Engineer: The target is a bacterial metalloregulator, an ArsR/SmtB family transcription factor.

Target sequence: MDVFEAVAEPSRRALLDVLAEGERSAGELVATLPGLTQPAVSRHLRVLREVGLVDVRQDGQRRIYALRADGLAEIDEWIGRHRRYWTRHLDALEQHLATRDEARHEATRHVAPQDESTRHEATPHVAPRQSEPEETS

Starting minibinder: SKEFKEFLKELKKFLDLLEFLAKLSEKAAKKGSKIAKKEAKKFREDYDEIKKLGERVIKEAEKQ

A model of the two together, with the target as the first chain:
Amino acid sequence: MDVFEAVAEPSRRALLDVLAEGERSAGELVATLPGLTQPAVSRHLRVLREVGLVDVRQDGQRRIYALRADGLAEIDEWIGRHRRYWTRHLDALEQHLATRDEARHEATRHVAPQDESTRHEATPHVAPRQSEPEETS
Amino acid sequence: SKEFKEFLKELKKFLDLLEFLAKLSEKAAKKGSKIAKKEAKKFREDYDEIKKLGERVIKEAEKQ
């Protein structure tokens, strides 16, 4: 499971929001989020640790959870490394759509554009998977 | 097409998740060090740049 799949779950976002304000025990998280049971909180915290967004430490008899600062920075570094790729592909897609829009204006005298079907994407990349675009709505 | 409409839906979802992460970073940095605040500002700037591009694509696609 990647970080974007982990964050897509609303309960995990609620846990992260609480942890953004300070570290908490699991019991404190359950008390703060009344829609979540103790087992659900434990399960969500495990996922958040596995994707690197949350750390845990032992404090005597309690486990204390906190946001992992390096986790957010690592996501931002990933965005920065791929920024040129995303800029080029999104710009190209936008230009392609604008060209189709111009062709459709001319094609009020002609017939419409066609569909393109590639999907791209199935890899665990977080980037949008489109170099193709295309379409009318 | 159906595939392109699914792409737009996923792009919107991806931008929403990035916004959540940027807000989370800012919240976590509110009482944090000068370095943490600088990192949250950088994340917000990186998100804003991708958001502008993604919104332009969505706007062009909705003209179709």

Analyst: All structures and outcomes here are predictions from a structural model, unverified by measurement.

Engineer: Could F7K, F14H and D46E together cost the binder some of its predicted grip?

Analyst: Yes, the modelled grip loosens greatly. In the binder's first helix, Phe7 rests on target Leu93, whereas Lys7 finds no steady partner. His14 keeps Phe14's contacts with target Phe4 and Trp86. In the second helix, Glu46 loses Asp46's salt bridge to target Arg83. The pose shifts, and no single edit can be blamed.

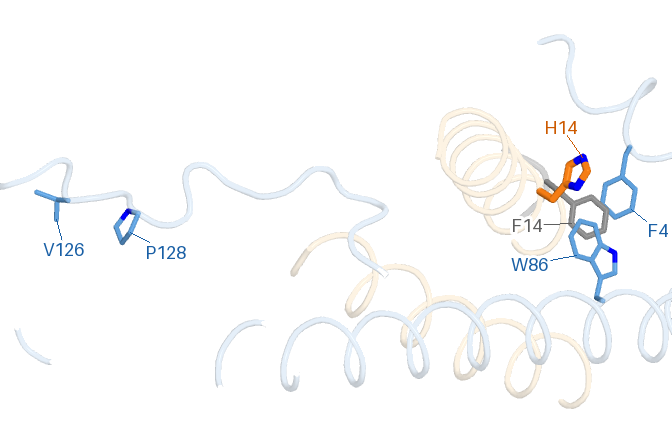
F14H beside target Phe4 and Trp86, with the old side chain gray, the new one orange and target residues blue. Only one of the repeated predictions is pictured each time, with dashes for its possible hydrogen bonds; only those that persist from model to model count as bonds in the text.

Engineer: Is the L18M variant predicted to be a stronger binder?

Analyst: No, weaker. Binder Leu18 touches target Phe4 and Ile79, but methionine keeps only Ile79, and the pose moves. Branched leucine may fill this hydrophobic spot better than a slender, flexible chain.

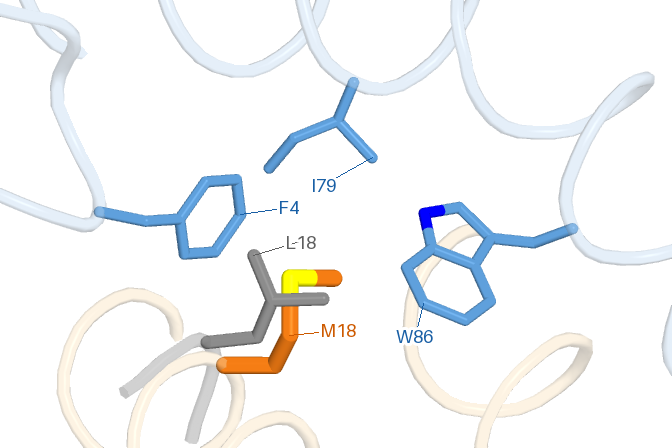
L18M with target Phe4, Ile79 and Trp86.

Engineer: Label the S1L, E39R, F43L variant as a predicted gain, loss or neutral for binding.

Analyst: Loss. Binder position 1 has no steady contact either way, and Arg39 settles against target Ala73. Phe43 covers target Ile75, Asp76 and Ile79, while the smaller leucine reaches only Ile79. Salt bridges to target Asp76 and Asp91 also disappear, so lost coverage is only one possible cause.

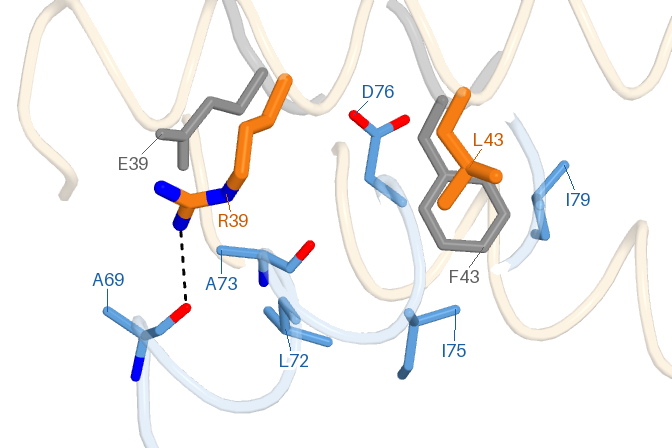
F43L and E39R with target Ala73, Ile75, Asp76 and Ile79.

Engineer: Can the L18F, F20H, E39Q variant out-bind the current lead in the model?

Analyst: No, it falls far short. Binder Phe18, like methionine, loses target Phe4, and Gln39 meets target Ala73. Phe20 lies across target Val7, Arg13, Leu16 and Asp17; histidine keeps Arg13 and hydrogen-bonds to Asp17 but abandons the hydrophobic pair. That polar bond probably cannot replace the lost packing.

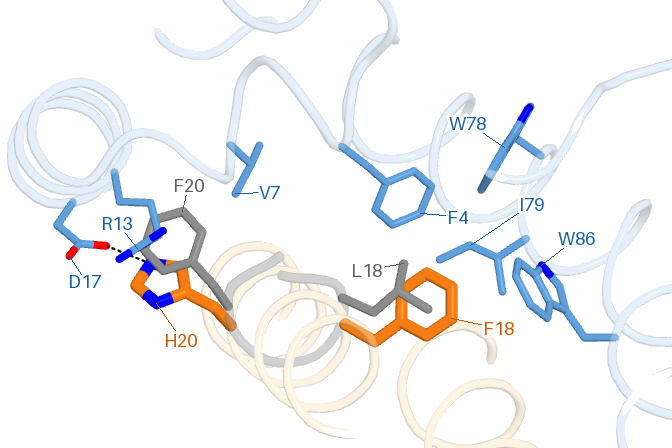
F20H and L18F with target Phe4, Val7, Arg13, Asp17 and Ile79.

Engineer: I'm curious whether L21G, S25K and A61L leave the target bound more firmly in the prediction.

Analyst: No, much less firmly. Binder Lys25 gains a salt bridge to target Asp76, and Leu61 leans on target Leu97. But Gly21 gives up Leu21's hold on target Val7 and Ile75, and the pose shifts. Glycine also tends to destabilize helices, which may contribute.

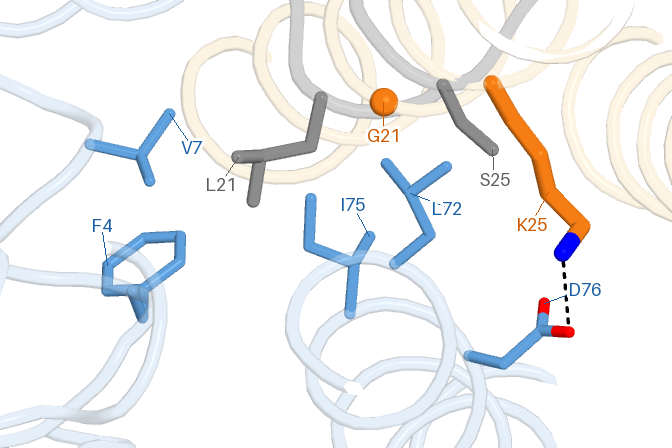
L21G and S25K with target Val7, Ile75 and Asp76.

Engineer: Could L11A cost some predicted grip?

Analyst: Yes, the modelled grip loosens. Neither leucine nor alanine at binder position 11 touches the target steadily, so the contacts don't explain this.

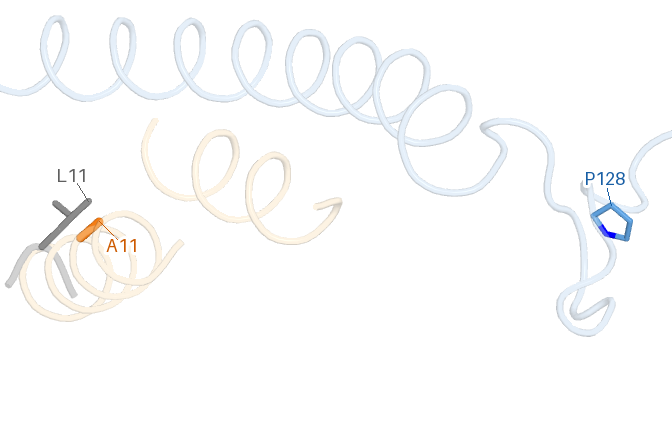
L11A with target Pro128.

Engineer: Is the E3A, L11P, F43W variant expected to bind more strongly?

Analyst: No, about as well. Binder Ala3 picks up target Trp78, and Pro11 makes no steady contact. Trp43 keeps phenylalanine's partners and adds a hydrogen bond to the backbone of target Leu72. Proline usually strains a helix, so benefits and costs may cancel in this shifted pose.

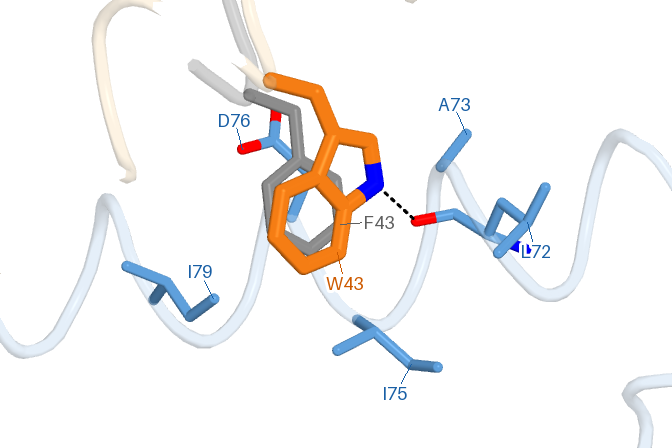
F43W with target Leu72, Ile75, Asp76 and Ile79.

Engineer: For predicted binding, is E39M a gain, a loss or neutral?

Analyst: Gain, and it becomes the current lead. Binder Glu39 only grazes target Ala73, whereas methionine lies against Leu72, Ala73 and Asp76. An uncharged, flexible chain plausibly suits a hydrophobic patch bordered by an acid. The pose also shifts: binder Phe7 gains target Trp86 and Leu90, while binder Phe14 and Leu18 leave target Phe4.

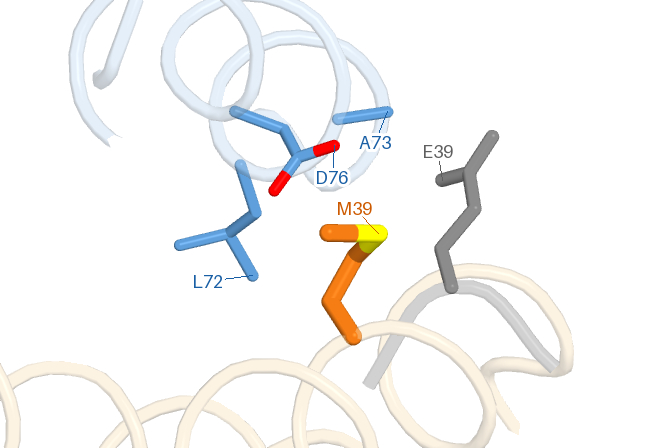
E39M with target Leu72, Ala73 and Asp76.

Engineer: Can the F7L, K13R, E49D variant out-bind this lead in the model?

Analyst: No, it ties. Binder Leu7 keeps target Trp86 and trades Leu90 and Leu93 for His89. Arg13 touches target Phe4 as lysine does, and Asp49 loses only glancing contacts with target Arg83 and Thr87. These conservative swaps seem tolerated together.

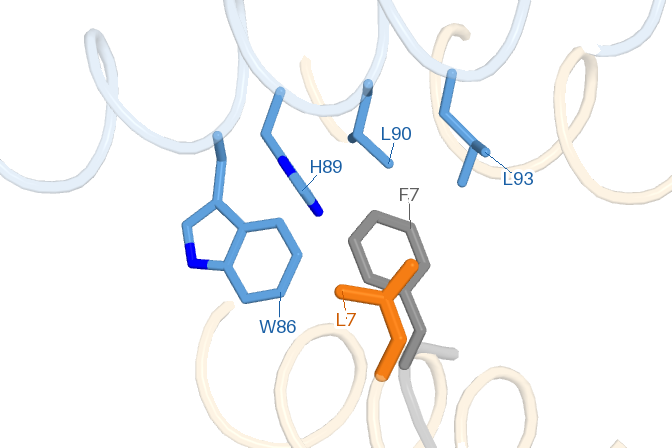
F7L with target Trp86, His89, Leu90 and Leu93.

Engineer: I'd like to know whether E3R, F20E and L21Y give a firmer predicted hold.

Analyst: No, a far weaker one, with no reliable placement of the binder. In the lead, binder Glu3 has no steady partner, Phe20 covers target Val7, Arg13 and Leu16, and Leu21 meets target Ile75 and Ile79. A charge and a bulky polar ring probably fit these largely hydrophobic surfaces poorly, though there are no new contacts to judge by.

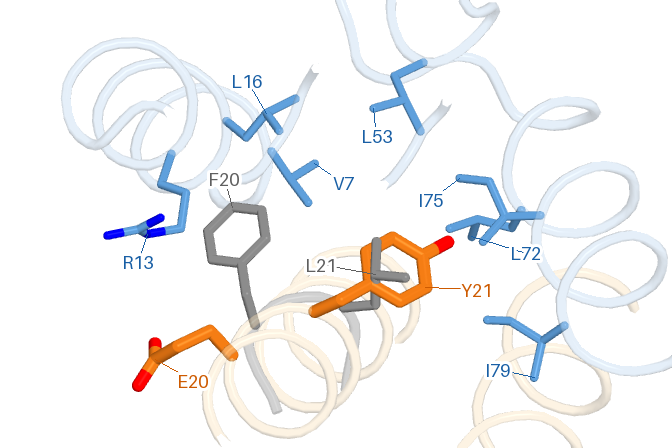
L21Y and F20E with target Val7, Arg13, Leu16, Ile75 and Ile79.

Engineer: Could F4R, K5N and L17Y weaken the predicted grip?

Analyst: Yes, it loosens in the model. Binder Arg4 loses phenylalanine's contact with target Leu93, and position 5 still has no steady partner. Tyr17 keeps target Phe4 and Val7 but exchanges Trp78 for Ala8. As the pose moves, binder Phe7 leaves target Trp86 and Leu90, which may add to the cost.

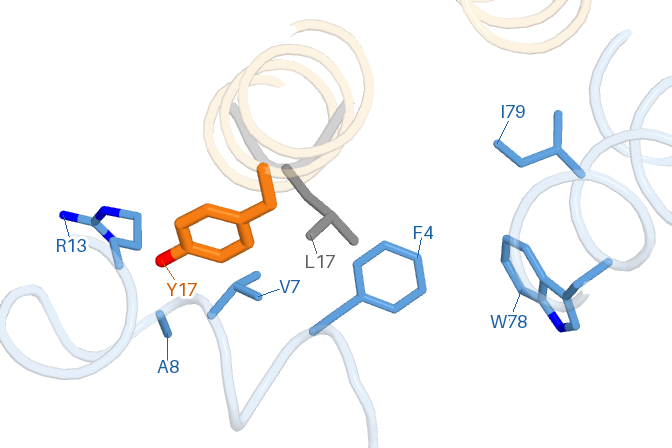
L17Y with target Phe4, Val7, Ala8 and Trp78.

Engineer: Is the G54A variant a stronger binder in the prediction?

Analyst: No, it binds about as well. Glycine and alanine at binder position 54 both merely brush target Leu90, so the extra methyl apparently adds little.

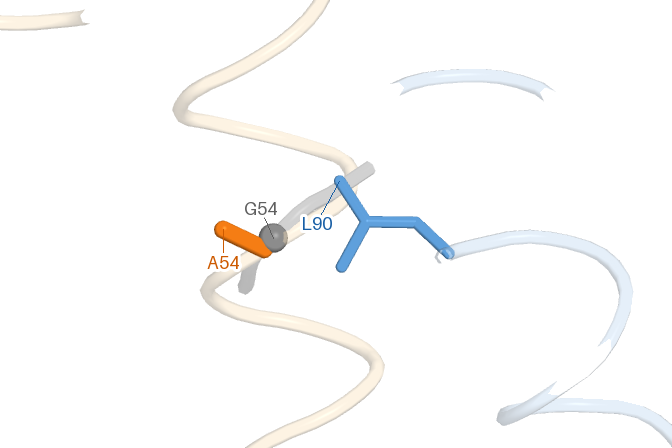
G54A with target Leu90.

Engineer: Label the F43W, D46T, E60L variant as a predicted gain, loss or neutral.

Analyst: Gain, and all three edits join Met39 in the current lead. In the previous lead, binder Phe43 touches only target Leu72; tryptophan adds Ile75, Asp76 and Ile79, and hydrogen-bonds to Asp76. Thr46 gives up the salt bridge to target Arg83 but stays against it, and removes a negative charge near target Asp76. Leu60 removes another near target Asp101 and lies on target Glu94 and Leu97. Broader packing and less repulsion could both help, but the credit is shared.

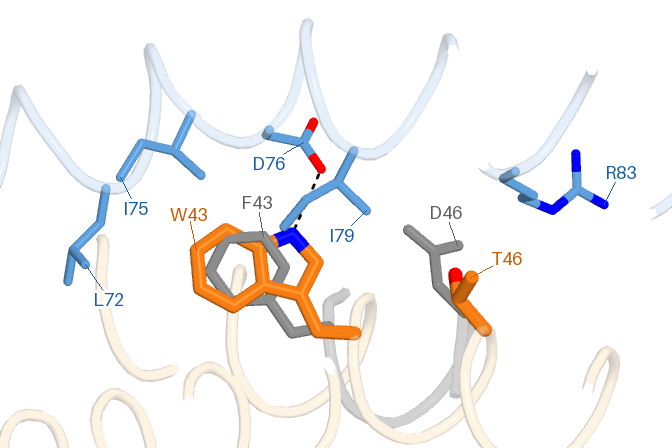
F43W and D46T with target Leu72, Ile75, Asp76, Ile79 and Arg83.

Engineer: Can the L60A variant out-bind the current lead in the model?

Analyst: No, it ties. Binder Ala60 keeps target Leu97 and drops Glu94. Leucine's bulk looks dispensable, so any benefit from replacing Glu60 may come from removing its charge.

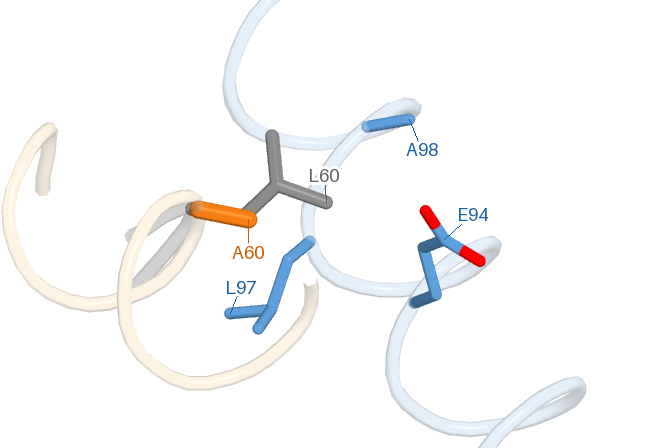
L60A with target Glu94, Leu97 and Ala98.

Engineer: I wonder whether L11A, on this lead, leaves the target held more firmly in the prediction.

Analyst: No, just as firmly. Binder Leu11 now touches target Trp86 and Leu90, and alanine keeps Trp86. The same edit hurts the starting design, so its effect seems to depend on the surrounding sequence and pose.

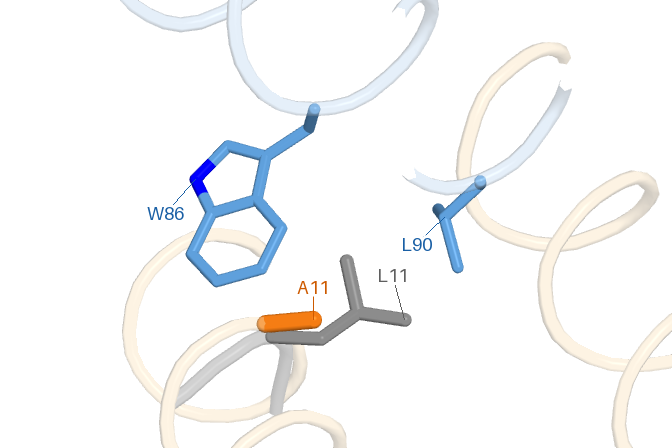
L11A with target Trp86 and Leu90.

Engineer: Could I35L, A36G and Q64F cost some predicted grip?

Analyst: Yes, the modelled grip loosens. Binder Leu35 trades isoleucine's contacts with target Ala69, Asp70 and Ala73 for Leu72, which position 36 skims either way. At the binder's tip, Phe64 lies against target Arg100 and Arg104 but loses glutamine's hydrogen bonds to them. Those losses, or glycine in a helix, could be responsible.

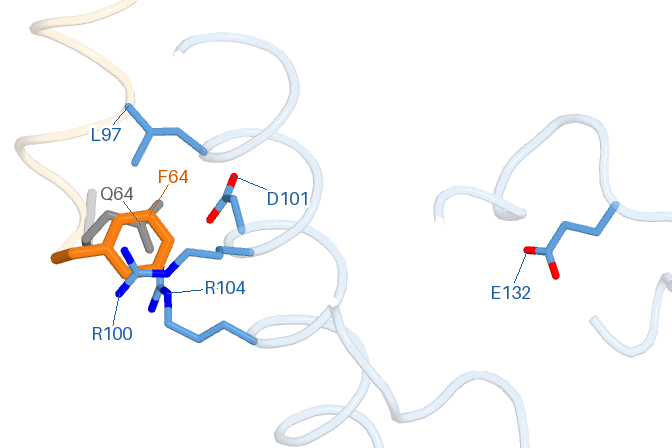
Q64F with target Leu97, Arg100, Asp101 and Arg104.

Engineer: Is the K13G variant expected to bind more strongly?

Analyst: No, about as well. Binder Lys13 rests on target Phe4, which glycine hardly reaches, so that contact seems to contribute little.

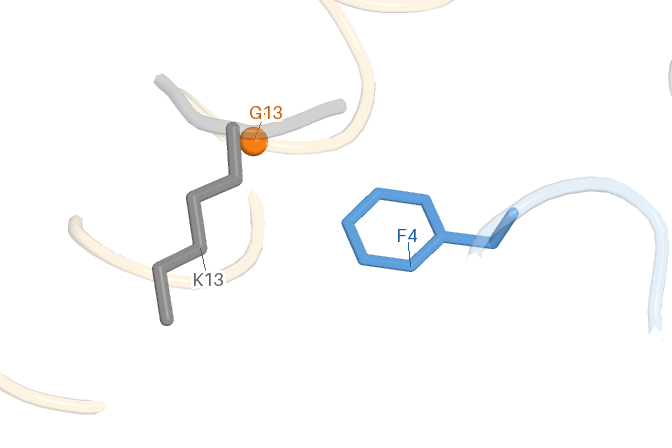
K13G with target Phe4.

Engineer: Would you label K42A a predicted gain, loss or neutral?

Analyst: Neutral. Alanine removes binder Lys42's packing and salt bridge with target Asp76. Competition from water may make that charge pair worth little.

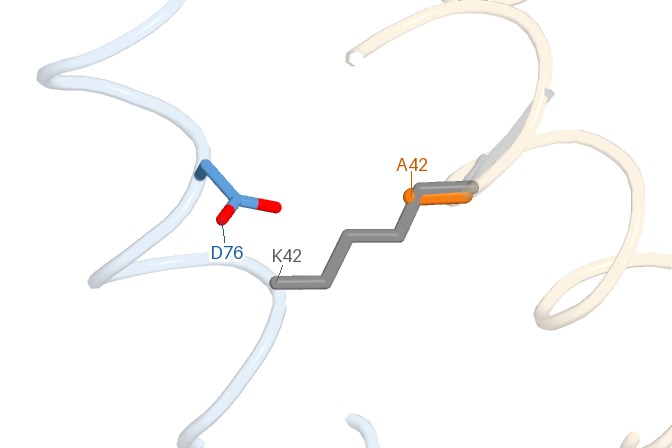
K42A with target Asp76.

Engineer: Which design comes out best overall?

Analyst: The one carrying E39M, F43W, D46T and E60L. It is predicted to bind far better than the start, with a confidently modelled interface.

Final sequence: SKEFKEFLKELKKFLDLLEFLAKLSEKAAKKGSKIAKKMAKKWRETYDEIKKLGERVIKLAEKQ

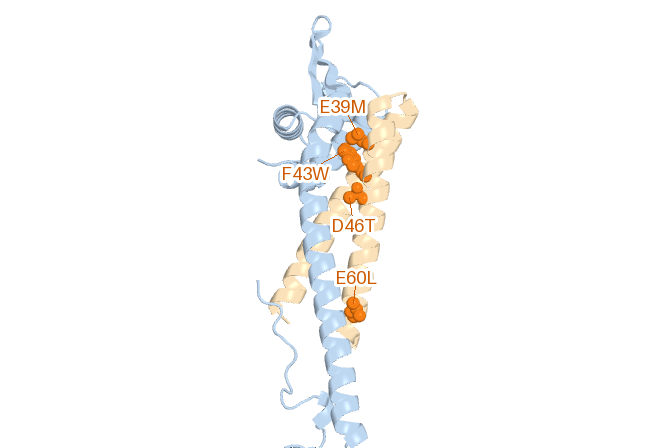
The final complex, with the target pale blue, the binder pale orange and side chains that differ from the start as orange spheres.

Engineer: What does this target want from a binder?

Analyst: The predictions favor broad hydrophobic packing from both helices. On the first, binder Leu17, Leu18, Phe20 and Leu21 cover the patch around target Phe4, Val7, Leu16 and Ile79, while binder Phe4, Phe7 and Phe14 line the stretch from target His82 to Leu93. On the second, they favor methionine at 39 and a large aromatic at 43, against target Leu72 through Ile79, with binder Ile50, Leu53 and Val57 continuing along that target helix.

They also lean toward uncharged residues at binder positions 46 and 60, near target acids, and toward keeping Ile35 and the hydrogen-bonding Gln64, though that evidence comes from combined edits. Positions 13, 42 and 60 each tolerate smaller residues. The predictions argue against replacing Leu18 and, less directly, against charges at 4, 7 or 20, histidine at 20, and glycine or tyrosine at 21.